# Editing a minibinder against a transglycosylase SLT domain protein

The target is a transglycosylase SLT domain-containing protein from Verrucomicrobiota, possibly just one domain of it.

Target sequence: MRAVAVEHHLDPMLVKAVVWRESRFDARKYGIRGERGLMQVSEKAATEWARENKIAPWRVEQLFDPKTNLEAGSWYLHRALEHWGHQVDPLPFALAEYNAGASRAQRWSGGNGIADIPAEKFLQNIDFPATRKYIDSIIDRHKFYQRRGRM

Starting 73-residue minibinder: SADEAALAEFEENIAASPAAAKWMVEEGDISPEEGREIVAHNKASHARKLRRDYARRHGLPVPPEDLPTEDDQ

Structure prediction before any mutation:
Amino acid sequence: MRAVAVEHHLDPMLVKAVVWRESRFDARKYGIRGERGLMQVSEKAATEWARENKIAPWRVEQLFDPKTNLEAGSWYLHRALEHWGHQVDPLPFALAEYNAGASRAQRWSGGNGIADIPAEKFLQNIDFPATRKYIDSIIDRHKFYQRRGRM
Amino acid sequence: SADEAALAEFEENIAASPAAAKWMVEEGDISPEEGREIVAHNKASHARKLRRDYARRHGLPVPPEDLPTEDDQ
């Protein structure tokens, strides 16, 4: 987990918080929309990951392998953070994109996603209560892991 | 049958959980104690899902003890 997170330029404690929220560390979790494994990676996201990183042969069942899942999920999370890197605080925007998709995150940012807005205003614009709770729980868990140090 | 296939899938999933937790412990991602708690939690979660899916396939109400916990998401 730590090595994969660092390879993808992520705080390992953030990746741990996402894994906690998505699967409770269940590498065999199968989500209702076909999300798989530790980071609940969708087939669409994994297909993009495999294409961009020239992973072949590729089958979606490989997402149940812990390392493979972390590679794909961390890649996607990092890409989401880069999309929102122009924001003062990219994390709430990136987590919204991870959970609900780029189109919804862009809508909640008040336009085409270029304008800088406060994270508090962005969170108020989220009309999916489950997505707002998702973001809040990961941010709180991330802070919890950071306070405890290495986990 | 669908019931037999679901049981086989459950058994496969709970057998895989200790190996995944062991890997995360060896990598330093979780403590050995956290690994044991995760395995126990995941087994219980898969068991509740198996029983919920059985109830739904057979047109039965899901028993209260089998409803998803906040940890099951």

The site centres on the target's Arg24, Phe25, Asp26 and Arg28, a loop offering both charged and hydrophobic side chains. The binder's two helices meet this loop and reach toward the target's N-terminus, Lys16 and the helix carrying Pro66. Every structure and outcome here is computed, and nothing has been measured. Each round edits the incumbent, the best design so far.

## Round 1: M24L

Our calculations indicate that M24L disfavors complex formation. Met24, in the binder's first helix, rests against the target's Phe25 and Leu38. With leucine there, the binder cannot be placed with confidence, so the new contacts are unknown. A shorter, branched side chain may fit less well than flexible methionine. Met24 stays.

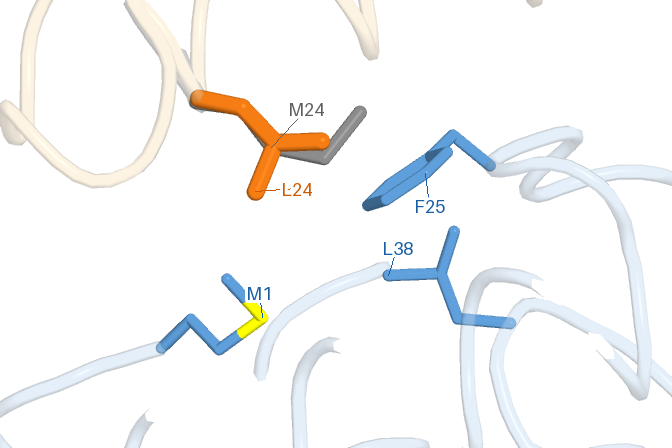
M24L near the target's Met1, Phe25 and Leu38, with the old side chain gray, the new one orange and target residues blue. The close-ups each come from a single predicted structure, whose polar contacts are dashed; the text follows the consensus of the predictions, so the two can differ.

## Round 2: S45R and P68E

With S45R and P68E, predicted affinity increases. Ser45, in the binder's second helix, has no steady target contact, whereas arginine forms a salt bridge with the target's Asp26 and lies against its Lys29. The binder's Asp71 also gains a backbone hydrogen bond to that lysine. Position 68, in the binder's tail, holds no steady contact before or after. The new charge pair is the likelier cause, though neither edit is tested alone. Both enter the incumbent.

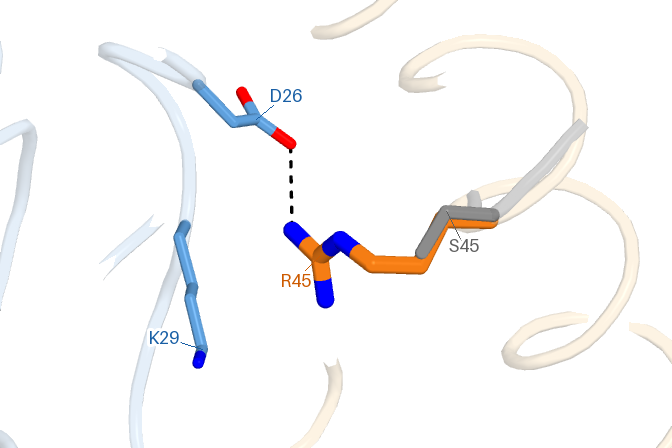
S45R beside the target's Asp26 and Lys29.

## Round 3: P18K

The P18K change greatly helps modelled binding and is carried forward. Neither residue makes steady target contact from this first-helix position. Elsewhere, the binder's Ser17 gains a hydrogen bond to the target's Asp26, Ala20 meets the target's Pro66, and Asn42 bonds to the target's Arg24 backbone, while the binder's Asp71 leaves that arginine. Proline lacks the amide hydrogen used in helical bonding, so removing it may let the helix sit better.

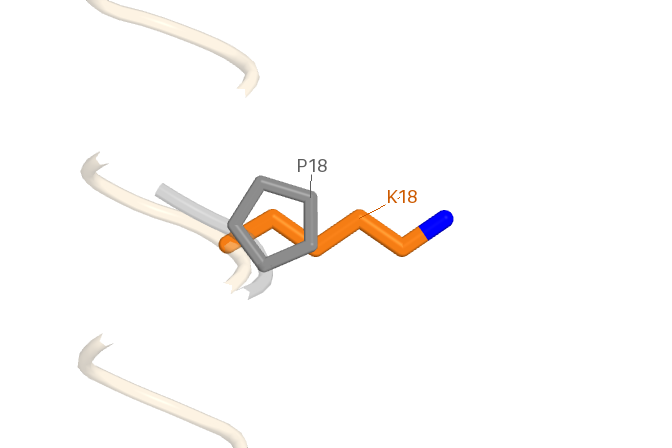
P18K, with no target residue close enough to draw.

## Round 4: N13D

Calculations suggest that N13D is roughly neutral toward complex formation. Asn13, in the first helix, touches and hydrogen-bonds to the target's Arg28. Aspartate turns that bond into a salt bridge, but the binder's Glu12 loses its own bridge to the same arginine. One acid seems simply to replace the other. The incumbent stands.

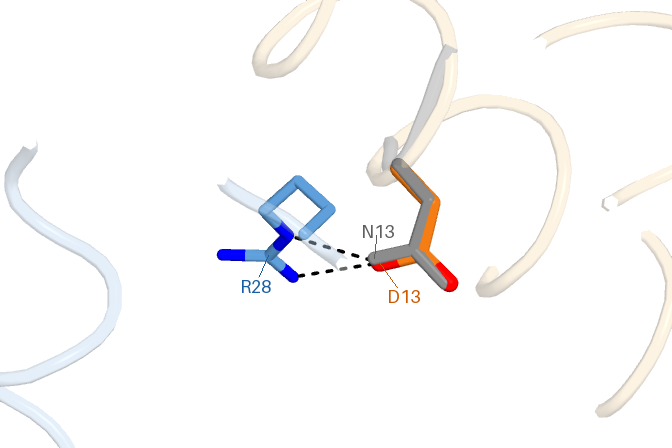
N13D beside the target's Arg28.

## Round 5: E12D and D29F

With E12D and D29F, affinity will probably stay put. The shorter acid at first-helix position 12 still pairs with the target's Arg28. In the loop between the binder's helices, Asp29 hydrogen-bonds to the target's Met1 backbone and, through its own backbone, to the target's Lys16. Phenylalanine exchanges these bonds for broad contact with the target's Met1, Val15, Lys16, Val19 and Phe25, while the binder's Ser17 loses its bond to Asp26. Added burial may offset lost polar contacts. Neither edit is kept.

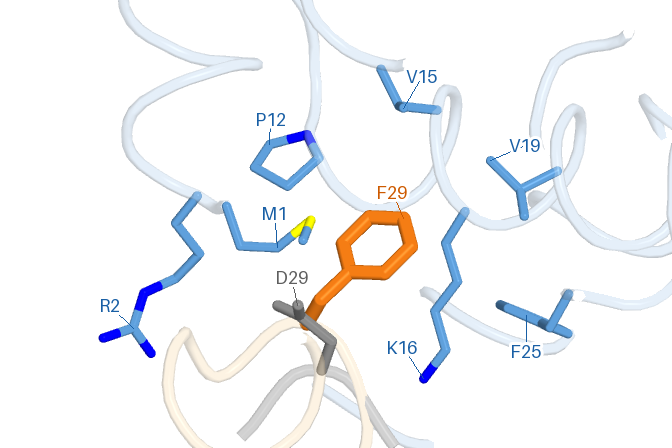
D29F among the target's Met1, Val15, Lys16, Val19 and Phe25.

## Round 6: I38S and R45F

Together, I38S and R45F are predicted to hurt binding severely. Both sit in the second helix. Serine at 38 still touches the target's Phe25, but offers far less hydrophobic surface than isoleucine. Phenylalanine at 45 stays against the target's Lys29 but cannot form a salt bridge with Asp26. The binder's Glu12 and Asn13 also lose contacts with the target's Arg28. Either edit could be responsible, and both are dropped.

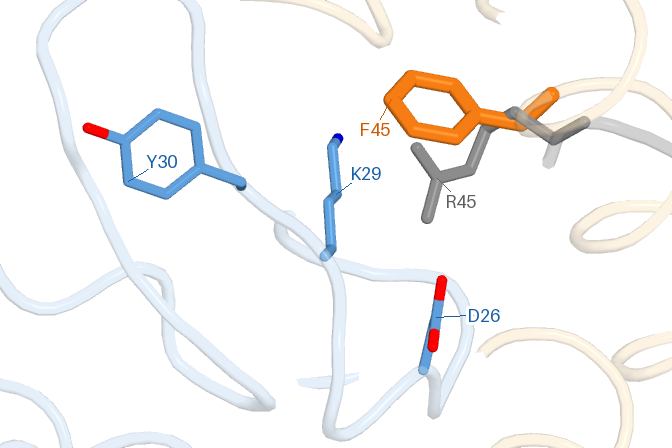
R45F near the target's Asp26, Lys29 and Tyr30.

## Round 7: R45V and H46K

Our calculations indicate that R45V with H46K disfavors the complex. Valine at 45 loses hold of the target's Asp26 and Lys29. Next door in the second helix, lysine forms a salt bridge with Asp26, replacing a histidine that both bonded to Asp26 and touched the target's Arg28. The binder's Glu12 loses its bridge too. Moving the positive charge along by one residue apparently fails to replace the original arrangement, which is retained.

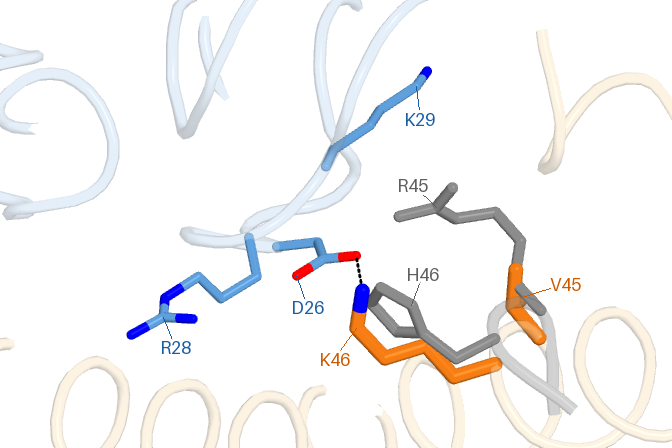
R45V and H46K near the target's Asp26, Arg28 and Lys29.

## Round 8: W23Y and R45K

With W23Y and R45K, expected affinity falls sharply. Trp23, in the binder's first helix, covers the target's Pro66, Lys67 and Leu70, but the smaller tyrosine reaches only Pro66. Lysine at 45 preserves the bridge to the target's Asp26 while losing contact with Lys29. The contacts gained in round 3 also disappear. Reduced surface coverage is a plausible cause, though the edits cannot be separated. Both are discarded.

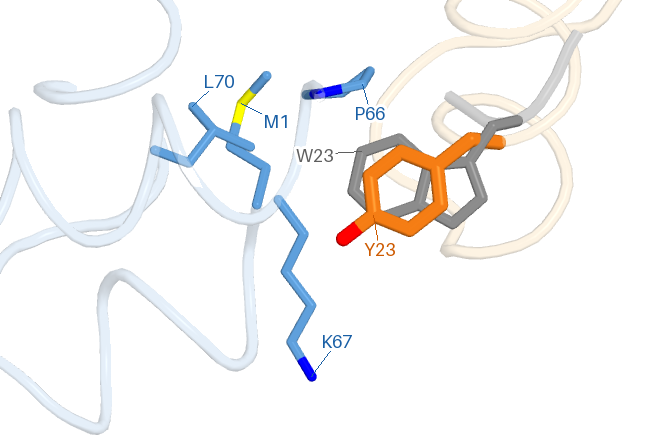
W23Y by the target's Pro66, Lys67 and Leu70, with its Met1 also drawn.

## Round 9: S31I

The S31I change helps predicted binding and joins the incumbent. Ser31, in the binder's connecting loop, has no steady partner, whereas isoleucine leans against the target's Arg150, whose side chain has a hydrocarbon stretch. The binder's Glu34 gains salt bridges to the target's Arg148 and Arg150. This hold on the target's C-terminus seems to outweigh the contacts lost by the binder's Ser17, Met24 and Ile30.

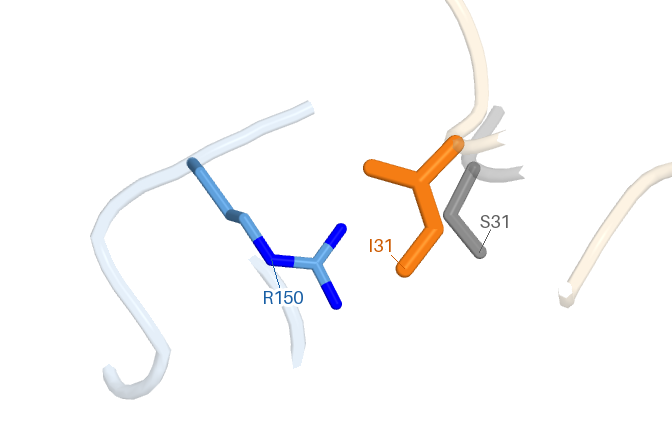
S31I beside the target's Arg150.

## Round 10: D29E

Calculations indicate that D29E strongly disfavors complex formation. The longer acid still bonds to the target's Met1 and Arg2 backbone, but its own backbone lets go of the target's Lys16. The binder's Ile31 and Glu34 both lose the target's Arg150. Phe29 also gave up the Lys16 bond, with little net effect in round 5, so displacement of the loop from Arg150 may matter more here. Asp29 stays.

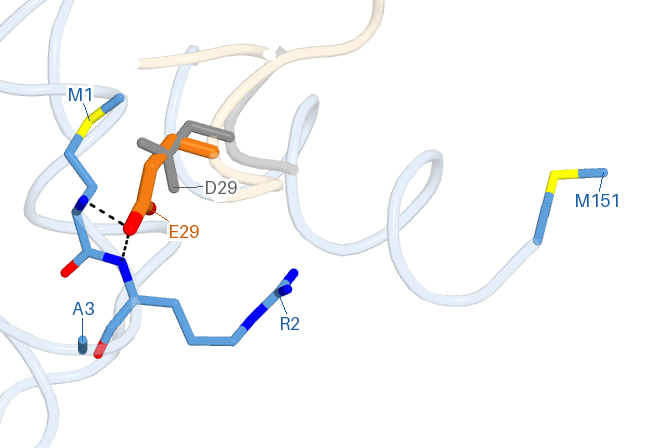
D29E near the target's Met1, Arg2, Ala3 and Met151.

## Round 11: N13Y and N42Y

With N13Y and N42Y, affinity will probably drop steeply. Tyrosine at 13 shifts its hydrogen bond from the target's Arg28 to Asp26. Tyrosine at 42, in the second helix, keeps the asparagine's contacts and adds a bond to the target's Ser23 backbone. However, the binder's Glu12 and Glu34 lose their bridges to the target's Arg28 and Arg150, and His41 leaves the target's Arg24. The bulky rings may push the partners out of alignment. Neither is kept.

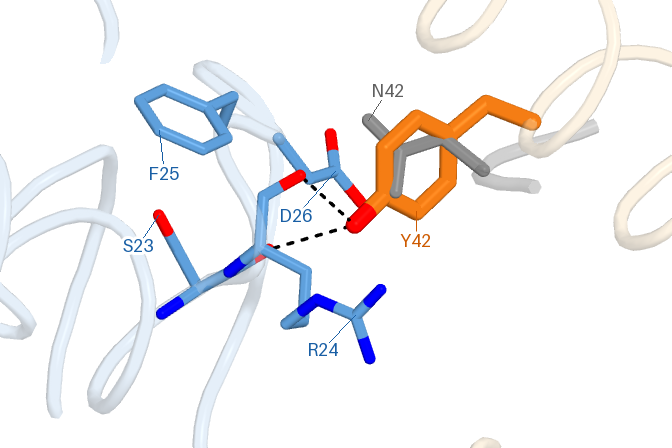
N42Y along the target's Ser23, Arg24, Phe25 and Asp26.

## Round 12: A16R

The A16R change badly hurts modelled binding. Ala16, in the binder's first helix, sits against the target's Arg28. Arginine keeps that contact but brings positive charges together, and the binder's Glu12 and Glu34 lose their bridges to the target's Arg28 and Arg150. Repulsion and added bulk probably both contribute. The incumbent is unchanged.

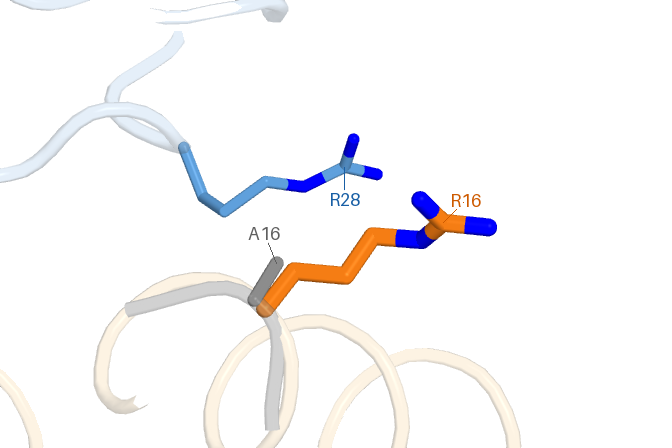
A16R beside the target's Arg28.

## Round 13: H41Y

Our calculations find H41Y about neutral toward complex formation. His41, in the binder's second helix, lies against the target's Arg24. Tyrosine does likewise and adds a hydrogen bond to it. Such a bond may earn little when water could satisfy the same groups. His41 stays.

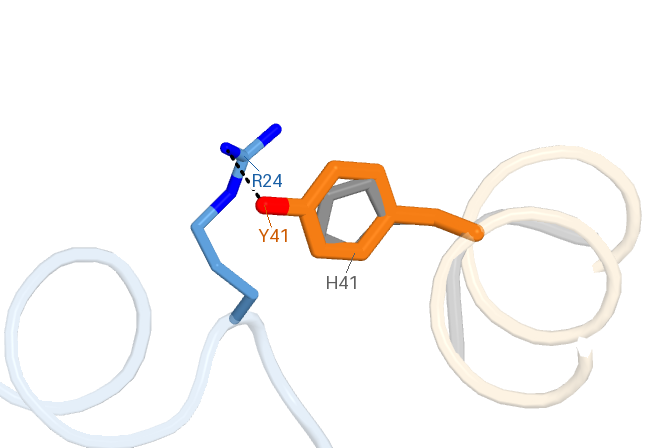
H41Y beside the target's Arg24.

## Round 14: A16W

With A16W, predicted affinity decreases. Tryptophan touches the target's Arg28 just as alanine does, so the contacts alone do not explain the result. Taken with round 12, it suggests that this spot has little room, and that a positive charge makes matters worse. Ala16 is retained.

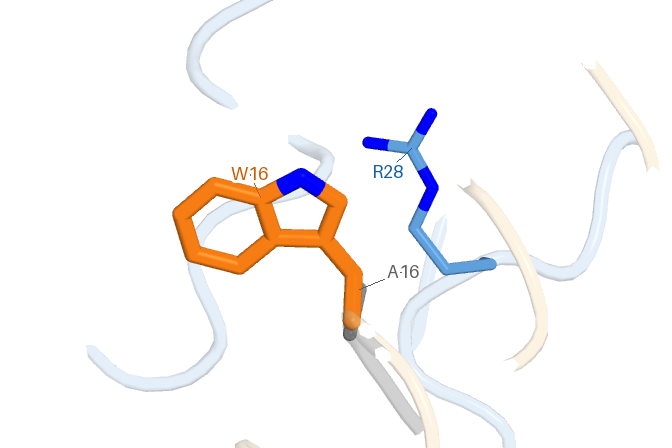
A16W beside the target's Arg28.

## Round 15: A20V and I31S

Together, A20V and I31S are expected to hurt binding. In the first helix, Ala20 nestles against the target's Pro66, whereas valine only grazes Phe25, Ala27 and Pro66. Restoring serine at 31 removes the contact with the target's Arg150, and the binder's Glu34 loses its bridges to Arg148 and Arg150. Undoing round 9 could account for the decline, leaving valine's share uncertain. Both edits are dropped.

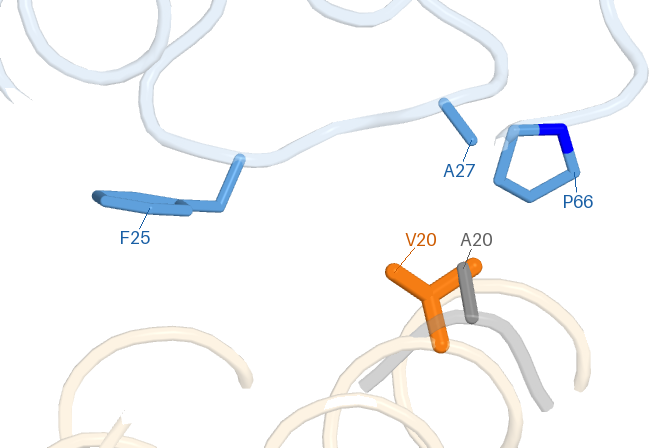
A20V near the target's Phe25, Ala27 and Pro66.

## Round 16: S17D and D72L

Calculations indicate that S17D with D72L strongly disfavors the complex. Ser17, in the first helix, only brushes the target's Asp26 and Arg28, and aspartate there puts a negative charge close to Asp26. In the binder's tail, Leu72 loses the aspartate's faint contact with the target's Lys29 and Ile32, and neighbouring Asp71 releases Lys29. Repulsion between the acids is a likely contributor, but it is not isolated. The incumbent stands.

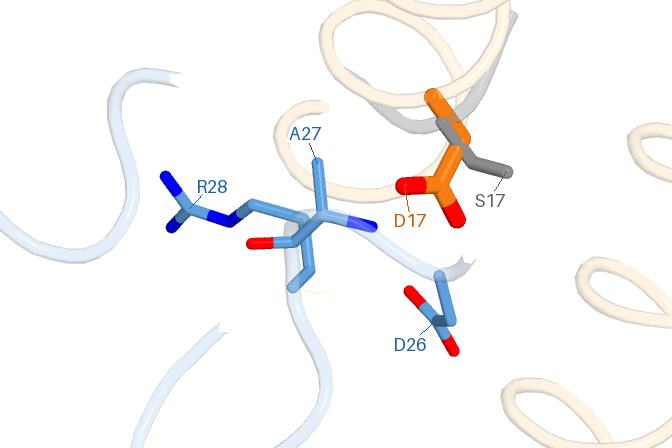
S17D near the target's Asp26, Ala27 and Arg28.

## Round 17: Q73E

With Q73E, affinity will probably remain about level. The binder's terminal Gln73 skims the target's Lys29, Ile32 and Gln40, while glutamate makes a backbone hydrogen bond to Lys29. A chain end is often mobile, which may limit the value of such a bond. The edit is not adopted.

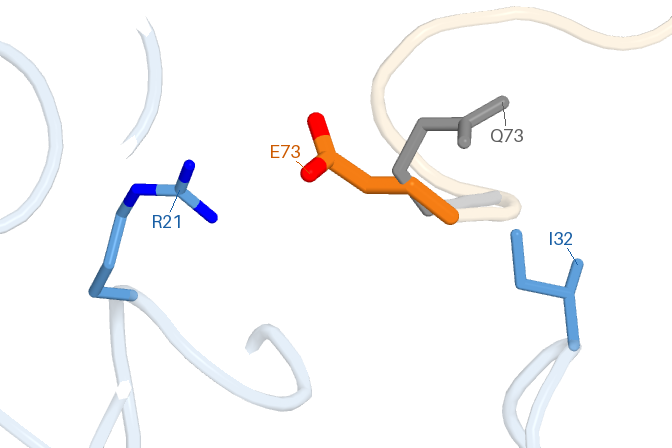
Q73E near the target's Arg21 and Ile32.

## Round 18: E34R

The E34R change hurts predicted binding. Glu34, in the binder's second helix, forms salt bridges with the target's Lys16, Arg148 and Arg150. Arginine loses them all and merely grazes the target's Met151, while the binder's Ile31 parts from Arg150. This basic cluster appears to need an acidic partner. Glu34 stays.

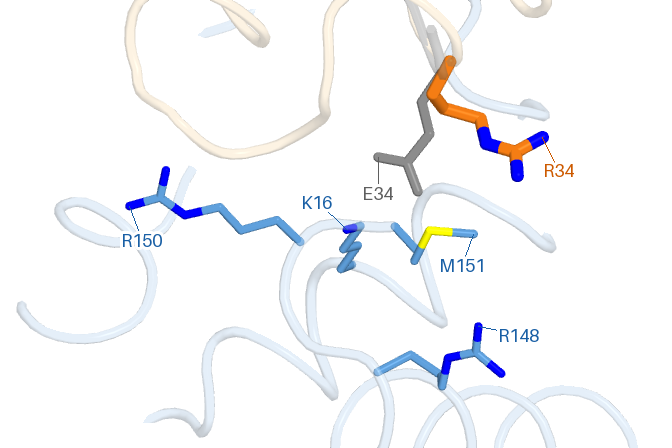
E34R near the target's Lys16, Arg148, Arg150 and Met151.

## What this target wants

The best design comes from round 9 and carries P18K, S31I, S45R and P68E. It is predicted to bind far better than the start, with a confidently modelled interface that also pairs the binder's Glu70 with the target's Lys133.

Final sequence: SADEAALAEFEENIAASKAAAKWMVEEGDIIPEEGREIVAHNKARHARKLRRDYARRHGLPVPPEDLETEDDQ

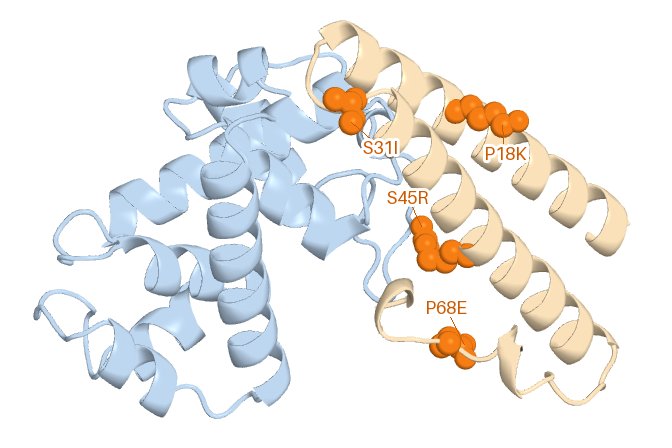
The final complex, with the target pale blue, the binder pale orange and side chains that differ from the start as orange spheres.

The predictions favor charges matched to each patch of the target: an acid at binder position 34 for the Lys16, Arg148 and Arg150 cluster, an acid at 12 or 13 for Arg28, and Arg45 with His46 for Asp26. They also favor hydrophobic cover, with the binder's Ile31 on the target's Arg150, Met24 and Ile38 on Phe25, and Trp23 across Pro66, Lys67 and Leu70. Support for positions 23, 38, 45 and 46 comes only from paired edits.

In these models, the binder does best with a small residue at 16, lysine in place of proline at 18, and aspartate rather than glutamate at 29. Positions 41 and 73 tolerate the changes tried. The predictions argue against like charges beside the target's Arg28 or Asp26, and against bulky side chains that win a local contact while disturbing salt bridges elsewhere.